A surface that mixes oily side chains with acids, amides and exposed backbone poses a chemical problem: a binder must cover the nonpolar parts without stranding polar groups away from water. The site considered here, on a DUF1687 domain-containing protein from Onygenales, is such a surface. The binder is an antibody Fv.

Target sequence: MFRFHKTLDIITLFHKPSLASSTKALNVLQKASTAIKERSTTSSSGAPLRGSDFELNVTEEPPTADQLSLIMDYMTSSPLASGGIGVGKPGDLVSGATDRPDAIKKLKENADSFIRPVVVDWNNGKAVVATSESAILKLLSEET

Starting design: VH: QVQLQESGPGLVKPSETLSLTCTVSGFIVSKYDLHWVRQAPGKGLEWLGVIRGSGSTTYNTPFTSRLTISVDTSKNQFSLKLSSVTAADTAVYYCARTFSLVLSHWGQGTLVTVSS VL: EIVLTQSPDFQSVTPKEKVTITCRASQSIEAKLHWYQQKPDQSPKLLIKHGFLPASGIPSRFSGSGSGTDFTLTINSLEAEDAATYYCQQNYGTPDTFGQGTKLEIK

Predicted complex (target, then binder):
Amino acid sequence: MFRFHKTLDIITLFHKPSLASSTKALNVLQKASTAIKERSTTSSSGAPLRGSDFELNVTEEPPTADQLSLIMDYMTSSPLASGGIGVGKPGDLVSGATDRPDAIKKLKENADSFIRPVVVDWNNGKAVVATSESAILKLLSEET
Amino acid sequence: QVQLQESGPGLVKPSETLSLTCTVSGFIVSKYDLHWVRQAPGKGLEWLGVIRGSGSTTYNTPFTSRLTISVDTSKNQFSLKLSSVTAADTAVYYCARTFSLVLSHWGQGTLVTVSS
Amino acid sequence: EIVLTQSPDFQSVTPKEKVTITCRASQSIEAKLHWYQQKPDQSPKLLIKHGFLPASGIPSRFSGSGSGTDFTLTINSLEAEDAATYYCQQNYGTPDTFGQGTKLEIK
């Protein structure tokens, strides 16, 4: 009863369907989500799986200003936690951005300035510009 | 599983030094930001300070002259020393660990009474 | 120092009702506000991170909203076990600070 009403960890893919890298990221995340839910009976891919289920949130919308600020915090707080390339630079997330206030300003001015795909594990403080399957699988691995 | 447990004397005399140890399991102290928070009986929570994985510390302003937070990596412990205590330092003391910049894991807390 | 002011200080509530607790910051703290539940003789338990994000394993009846200076914790259908003191906390500025607490009791 109570397990049905408990909140799962949320992993968001900021998706752009027209990009092959984003579609690949979606496929990796969907496969991992299914494998984790079924892990007690079968291992579907051999991927390093986290110990608990998550809810996959796929959105074509850009992050809110507060979400963008948090994503930038995640990418700068620890190299081990971020797992991403280009850690801590606002221009890696928002085209042409020079600093955090500028990134927020540019996102508000033009939602298309947000660079996708980006995968965020909100509960574990991880974010990655999802240029490769290995980056996503690293984000999904359990912390030591 | 991640656990934190405070230990130390429950009674400290005025003007002496309050000394507490937080013993942890399920993680390595040098990899996380480690905090102390206290709560006077019937009162709210008061942040005391943090020691980071780098070893750097930041203390709440009223405590900068009296508070020392340190880590012992060989014992996987971190500690608090608060000098020159008064009755106003009577509180439950909590050690806590961040995850993703948020105080997600807390010890049980230990009551320290400052009395003659 | 960033002051967090909660409202109300105390509320006596009936099970199944919706409960709203507010936290106001003395300056903008973006979404760097977190909510904790503390039951008698227990340590604080993290409920909501970053203004909106439920912590792992928290009942879905708990939700948070707000950004900047005004934040809200909502319990959509109060259960008896939700009787506790609730604290908001910010880590935008140093030192970290907590609100004064909101005590919920069950009628």
């Amino acid at each position: 009863m109570f397990r049905f009403h408990k909140t799962l960890d949320i992993i968001t893919l900021f998706h752009k369907p027209s990009l092959a890298s984003s579609t690949k990221a979606l496929n990796v995340l969907q496969k991992a989500s299914t494998a984790i839910k079924e892990r007690s009976t079968t291992s579907s891919s051999g991927a390093p799986l986290r110990g608990s289920d998550f809810e996959l949130n796929v959105t074509e919308e850009p992050p809110t200003a507060d979400q963008l600020s948090l994503i930038m915090d995640y990418m700068t707080s620890s190299p081990l936690a971020s797992g991403g390339i280009g850690v801590g630079k606002p221009g890696d997330l928002v085209s042409g951005a020079t600093d955090r206030p500028d990134a927020i300003k540019k996102l508000k001015e033009n939602a298309d300035s947000f660079i996708r795909p980006v995968v965020v594990d909100w509960n574990n403080g991880k974010a990655v510009v999802a240029t490769s399957e290995s980056a996503i699988l690293k984000l999904l691995s359990e912390e030591t | 599983q991640v656990q934190l447990q405070e230990s130390g004397p429950g009674l400290v005399k005025p003007s002496e030094t309050l000394s507490l140890t937080c013993t942890v399991s399920g993680f390595i102290v040098s990899k996380y930001d480690l905090h102390w928070v206290r709560q006077a009986p019937g009162k709210g929570l008061e942040w005391l300070g943090v020691i980071r994985g780098s070893g750097s510390t930041t203390y709440n302003t009223p405590f900068t002259s009296r508070l020392t937070i340190s880590v012992d990596t060989s014992k996987n412990q971190f500690s608090l020393k608060l000098s020159s205590v008064t009755a106003a330092d009577t509180a439950v003391y909590y050690c806590a660990r961040t995850f993703s910049l948020v105080l997600s894991h807390w010890g049980q807390g230990t009551l320290v009474t400052v009395s003659s | 120092e960033i002051v967090l002011t909660q409202s109300p200080d105390f509320q006596s509530v009936t099970p199944k009702e919706k409960v709203t607790i507010t936290c106001r910051a003395s300056q903008s703290i973006e979404a760097k506000l977190h909510w904790y539940q503390q039951k008698p003789d227990q340590s604080p338990k993290l409920l909501i991170k970053h203004g909106f994000l439920p912590a792992s394993g928290i009942p879905s009846r708990f939700s948070g909203s707000g950004s900047g200076t005004d934040f809200t914790l909502t319990i959509n259908s109060l259960e008896a076990e939700d009787a506790a003191t609730y604290y908001c906390q910010q880590n935008y500025g140093t030192p970290d600070t907590f609100g004064q607490g909101t005590k919920l009791e069950i009628k």

All structures and binding outcomes here come from computed models of the complex, and none is measured. The prefixes H: and L: mark the antibody's heavy and light chains, each numbered sequentially, while target residues have no prefix. Each design is compared with the parent sequence, the best one up to that point.

Q: What does H:S100L/L:P54Y do?

A: Predicted binding is reduced. The substitutions add bulk to CDR-H3 and replace a rigid proline in CDR-L2. Neither this design nor the start can be placed reliably on the target, so contacts offer no explanation.

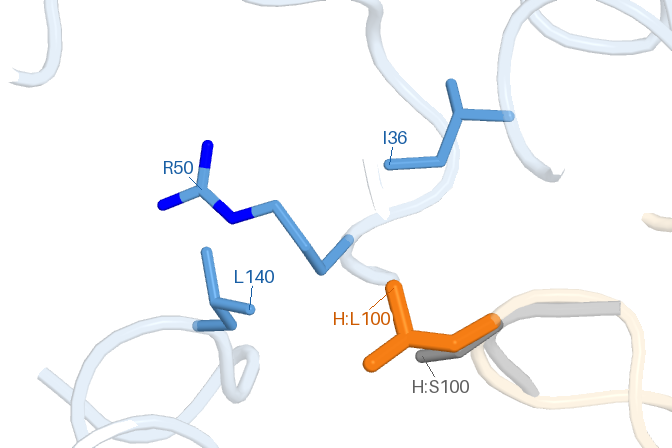
H:S100L near target Ile36, Arg50 and Leu140, with the parent overlaid on the new pose, the old side chain gray, the new one orange and target residues blue. In every panel, a dashed line is a polar contact in that particular model; the text counts only contacts that most of the models share.

Q: How does L:K32G fare?

A: The modelled interaction gets weaker. Glycine removes a positive charge from CDR-L1 and frees its backbone, but the pose remains too uncertain to say whether either matters.

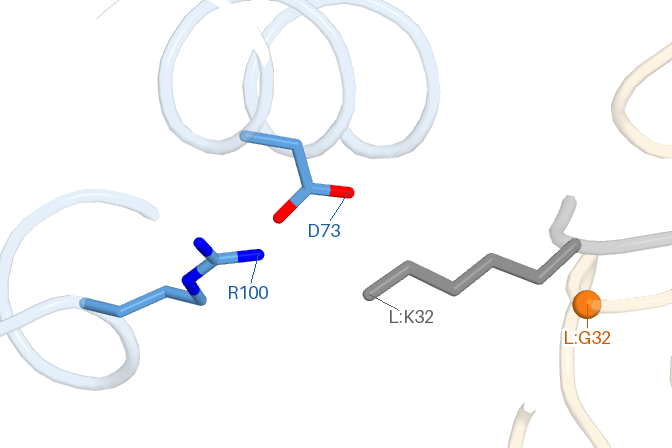
L:K32G with target Asp73 and Arg100.

Q: What follows from H:S100Y/L:K32Y?

A: This design is predicted to bind more weakly. Aromatic rings replace a small hydroxyl side chain and a charged one, again with no dependable pose to interpret.

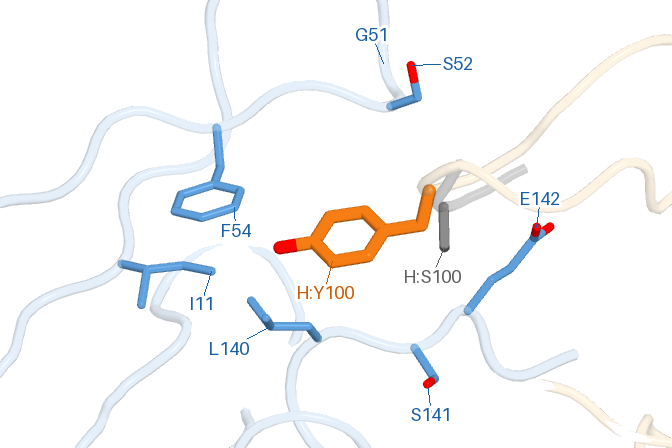
H:S100Y near target Ile11, Phe54 and Leu140, with the parent overlaid on the new pose.

Q: What is the effect of L:K32R/L:H50S?

A: Predicted binding is weaker. Arginine preserves the charge in CDR-L1, while serine removes a ring from CDR-L2. Their effects cannot be separated, and the pose is still unsettled. The start remains the parent sequence.

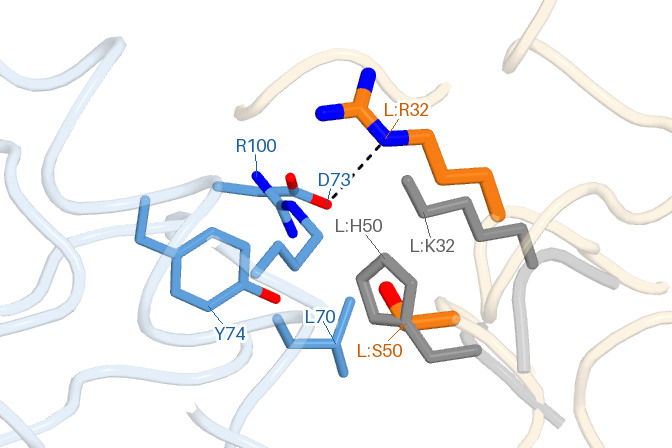
L:K32R/L:H50S with target Leu70, Asp73, Tyr74 and Arg100.

Q: What happens with L:F52W?

A: Predicted binding is greatly improved. Whereas the phenylalanine version has no reliable placement, L:Trp52 in CDR-L2 rests against target Trp122. The larger indole plausibly offers enough nonpolar surface to settle the loop on this patch. This design becomes the parent sequence.

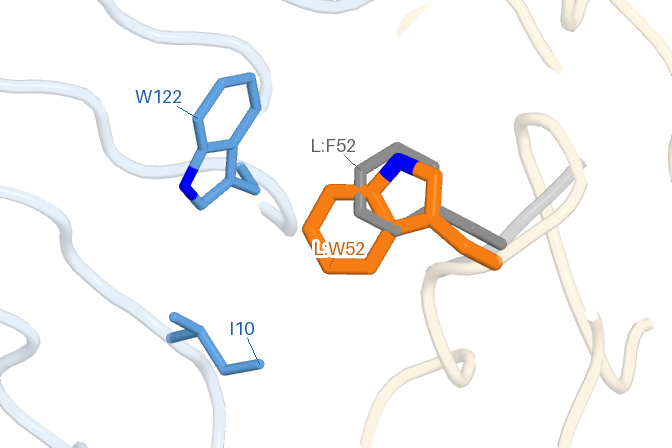
L:F52W with target Ile10 and Trp122.

Q: How does L:E30T/L:L53W compare?

A: The modelled interaction gets much weaker. In the parent sequence, L:Glu30 in CDR-L1 only grazes Asp66 and Ser69, while L:Leu53 nestles against Ile10, Trp122 and Asn123. With both substitutions, the pose becomes uncertain. Tryptophan may be too large for the space that leucine fills, although the threonine could also contribute.

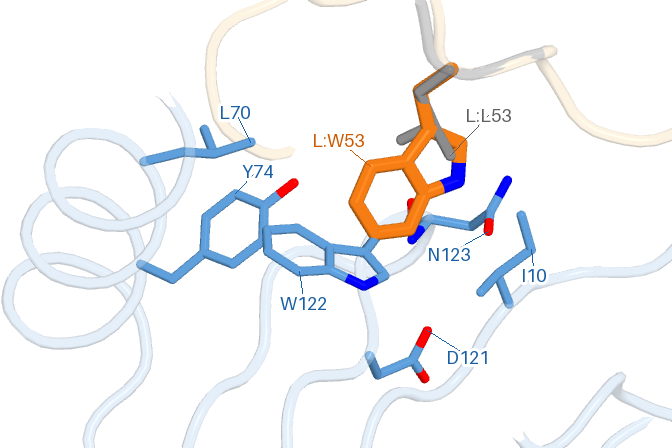
L:L53W overlaid on the parent's pose, near target Ile10, Tyr74, Trp122 and Asn123.

Q: What does L:H50V do?

A: It reduces predicted binding. Both histidine and valine lie against Leu70, but elsewhere L:Ser60 loses its hydrogen bond to the backbone of target His5. Replacing a flat, polar ring with a branched side chain may shift how the light chain sits.

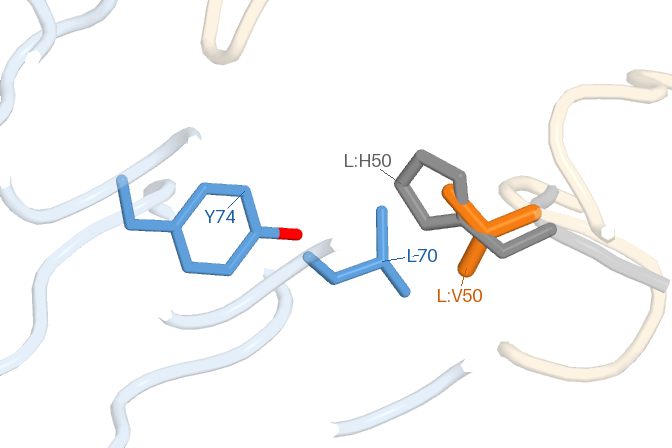
L:H50V with target Leu70 and Tyr74.

Q: What comes of L:A31K?

A: The design is predicted to bind far more weakly. L:Ala31 in CDR-L1 sits against Asp66, and with lysine the complex has no dependable arrangement. Although a positive charge beside an aspartate looks attractive, this close contact probably leaves too little room for a long side chain.

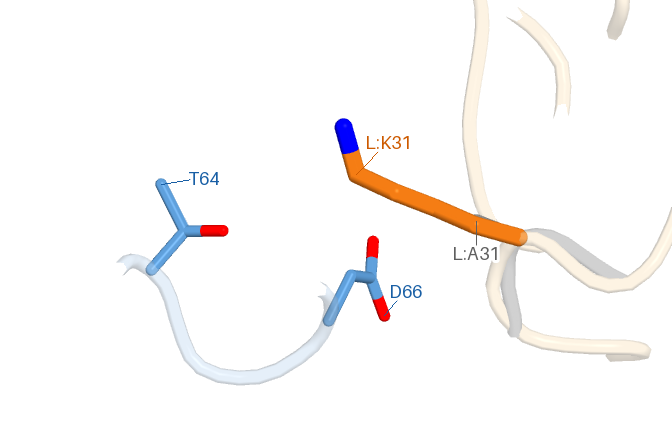
L:A31K overlaid on the parent's pose, near target Thr64 and Asp66.

Q: How does H:S100A/L:A55E fare?

A: Predicted binding is stronger. H:Ser100 hydrogen-bonds to the backbone of Asn123 and Gly125, and alanine trades those bonds for packing against Asn124. L:Ala55 only brushes Thr7 and Asn123, whereas L:Glu55 hydrogen-bonds to Thr7 through its own backbone. The backbone of L:Gly57 also gains hydrogen bonds with Thr7.

Closer pairing along this target loop may outweigh the lost serine bonds, though neither substitution can be credited alone. Both are carried forward.

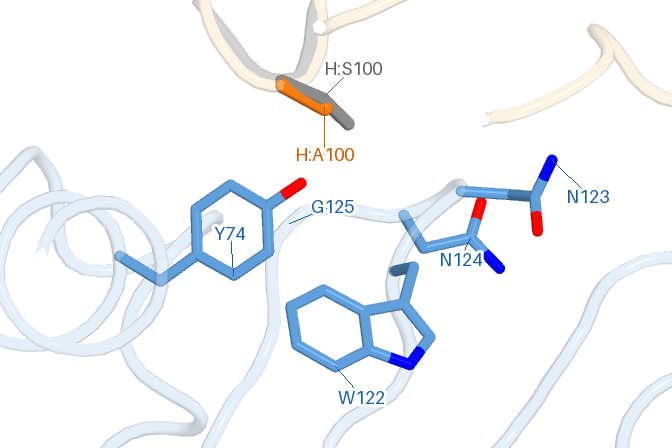
H:S100A with target Tyr74, Asn123, Asn124 and Gly125.

Q: What is the effect of H:L101V/L:E55R?

A: Predicted binding is essentially unchanged, but the antibody takes a different pose. H:Leu101 in CDR-H3 lies against Asp73 and Tyr74, while the shorter valine meets Trp122 and Asn123. L:Arg55 loses the backbone bond to Thr7 and finds no lasting partner. The new arrangement offers no predicted advantage, so the parent sequence stays.

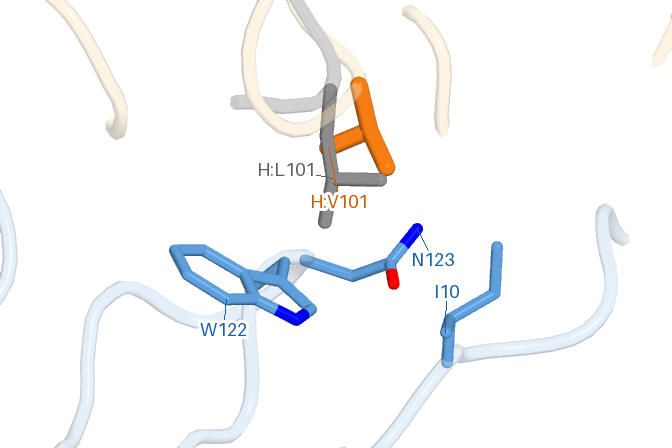
H:L101V near target Ile10, Trp122 and Asn123, with the parent overlaid on the new pose.

Q: What happens with H:K31F/L:K49L?

A: Predicted binding is sharply reduced. H:Lys31 in CDR-H1 only skims Leu80, and the framework residue L:Lys49 has marginal contact with Asn123. Neither nonpolar replacement keeps a consistent contact. Such faint interactions do not explain so large a drop, although losing two positive charges may be costly against a site rich in acidic residues.

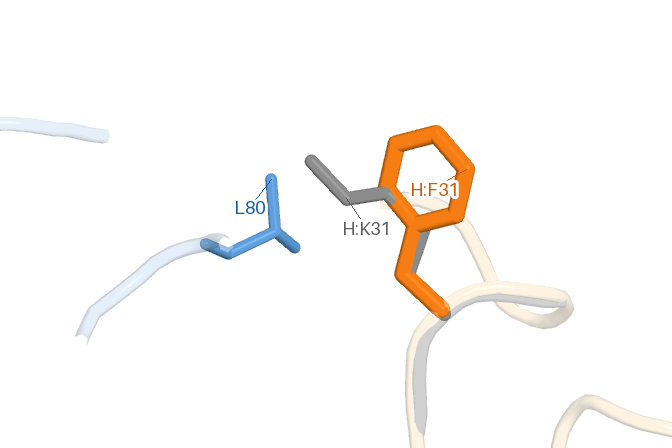
H:K31F with target Leu80.

Q: What follows from H:F99L/L:S56R?

A: The modelled interaction gets stronger. In CDR-H3, leucine keeps the contact that phenylalanine makes with Asn124, and neighbouring H:Ala100 gains packing against Tyr74. In CDR-L2, the hydrogen bond from L:Ser56 to Asp9 gives way to an arginine that lies along Asp9 and forms a salt bridge with it, though it also approaches the like charge of target Arg50.

The ion pair and added packing plausibly outweigh that repulsion, but each substitution's share is unknown. Both enter the parent sequence.

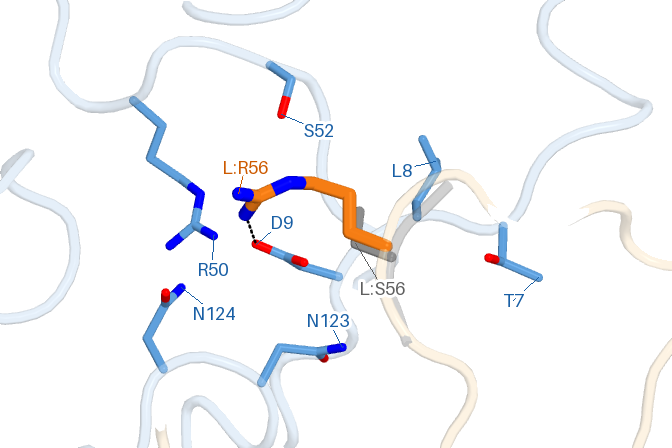
L:S56R with target Thr7, Asp9, Arg50 and Ser52.

Q: What does H:Y32M do?

A: It leaves predicted binding about the same. The CDR-H1 tyrosine just reaches Glu143, and methionine makes similarly slight contact with Thr144. This position seems peripheral, and the substitution is not kept.

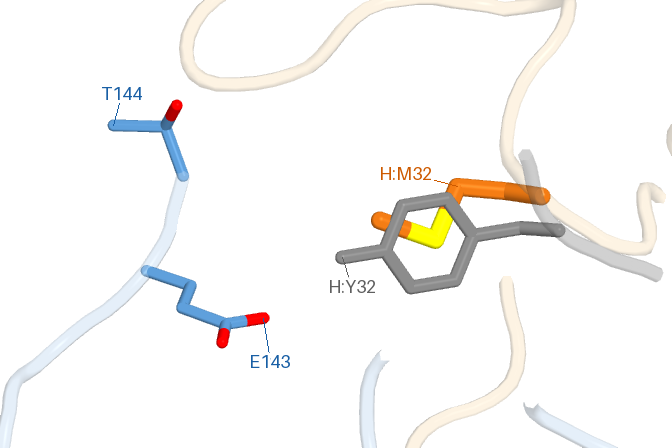
H:Y32M with target Glu143 and Thr144.

Q: How does H:L99H/L:L53N compare?

A: The design is predicted to bind about as tightly as the parent sequence. H:His99 retains leucine's packing against Asn124, adds contact with Thr144, and hydrogen-bonds to Asn124 and the Thr144 backbone. However, L:Asn53 scarcely reaches Ile10, Trp122 and Asn123, which leucine covers.

Elsewhere, L:Trp52 gains contact with Ile10, while target Tyr74 loses both its packing with H:Ala100 and its hydrogen bond with L:His50. Gains and losses appear to cancel, and neither substitution is kept.

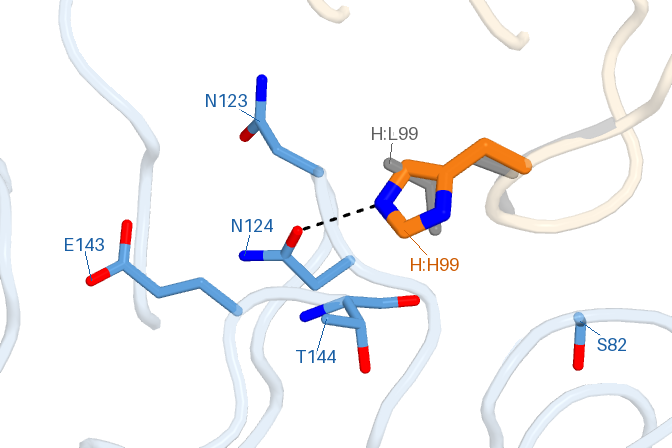
H:L99H with target Asn123, Asn124, Glu143 and Thr144.

The best design overall carries H:F99L/H:S100A/L:F52W/L:A55E/L:S56R and is predicted to bind far more tightly than the start, with a confidently modelled interface.

Final design: VH: QVQLQESGPGLVKPSETLSLTCTVSGFIVSKYDLHWVRQAPGKGLEWLGVIRGSGSTTYNTPFTSRLTISVDTSKNQFSLKLSSVTAADTAVYYCARTLALVLSHWGQGTLVTVSS VL: EIVLTQSPDFQSVTPKEKVTITCRASQSIEAKLHWYQQKPDQSPKLLIKHGWLPERGIPSRFSGSGSGTDFTLTINSLEAEDAATYYCQQNYGTPDTFGQGTKLEIK

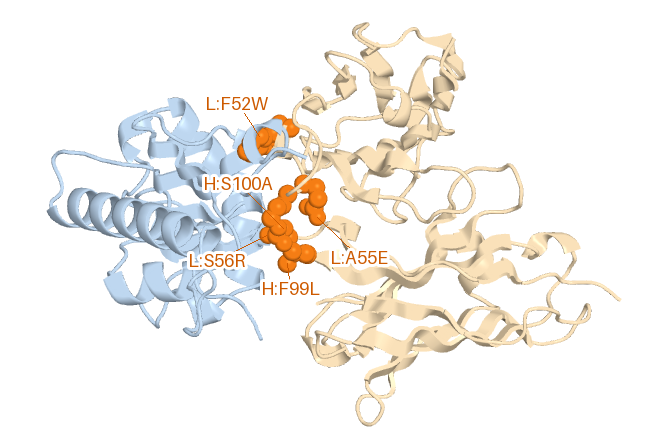
The final complex, with the target pale blue, the binder pale orange and side chains that differ from the start as orange spheres.

The predictions favor an interface built around CDR-L2 and its neighbouring framework. The clearest preference is for a large aromatic residue, L:Trp52, against Trp122, with the medium-sized L:Leu53 covering Ile10, Trp122 and Asn123. The polar ring of L:His50 serves both Leu70 and Tyr74. Backbone hydrogen bonds extend the interface, from L:Pro54 to Asn123, from L:Glu55, L:Gly57 and L:Ile58 to Thr7, and from L:Ser60 to His5.

Around this centre, the favored design gives polar groups partners: L:Arg56 forms a salt bridge with Asp9 and L:Lys32 with Asp73, while L:Ser67 hydrogen-bonds to Asp66 and L:Lys49 to the Asn123 backbone. CDR-H3 supplies the aliphatic run of H:Leu99, H:Ala100 and H:Leu101 across Asn124, Tyr74 and Asp73.

The models disfavor lysine in place of the small L:Ala31 and valine in place of L:His50. On the less certain evidence of paired substitutions, they also argue against enlarging L:Leu53 to tryptophan or making both H:Lys31 and L:Lys49 nonpolar.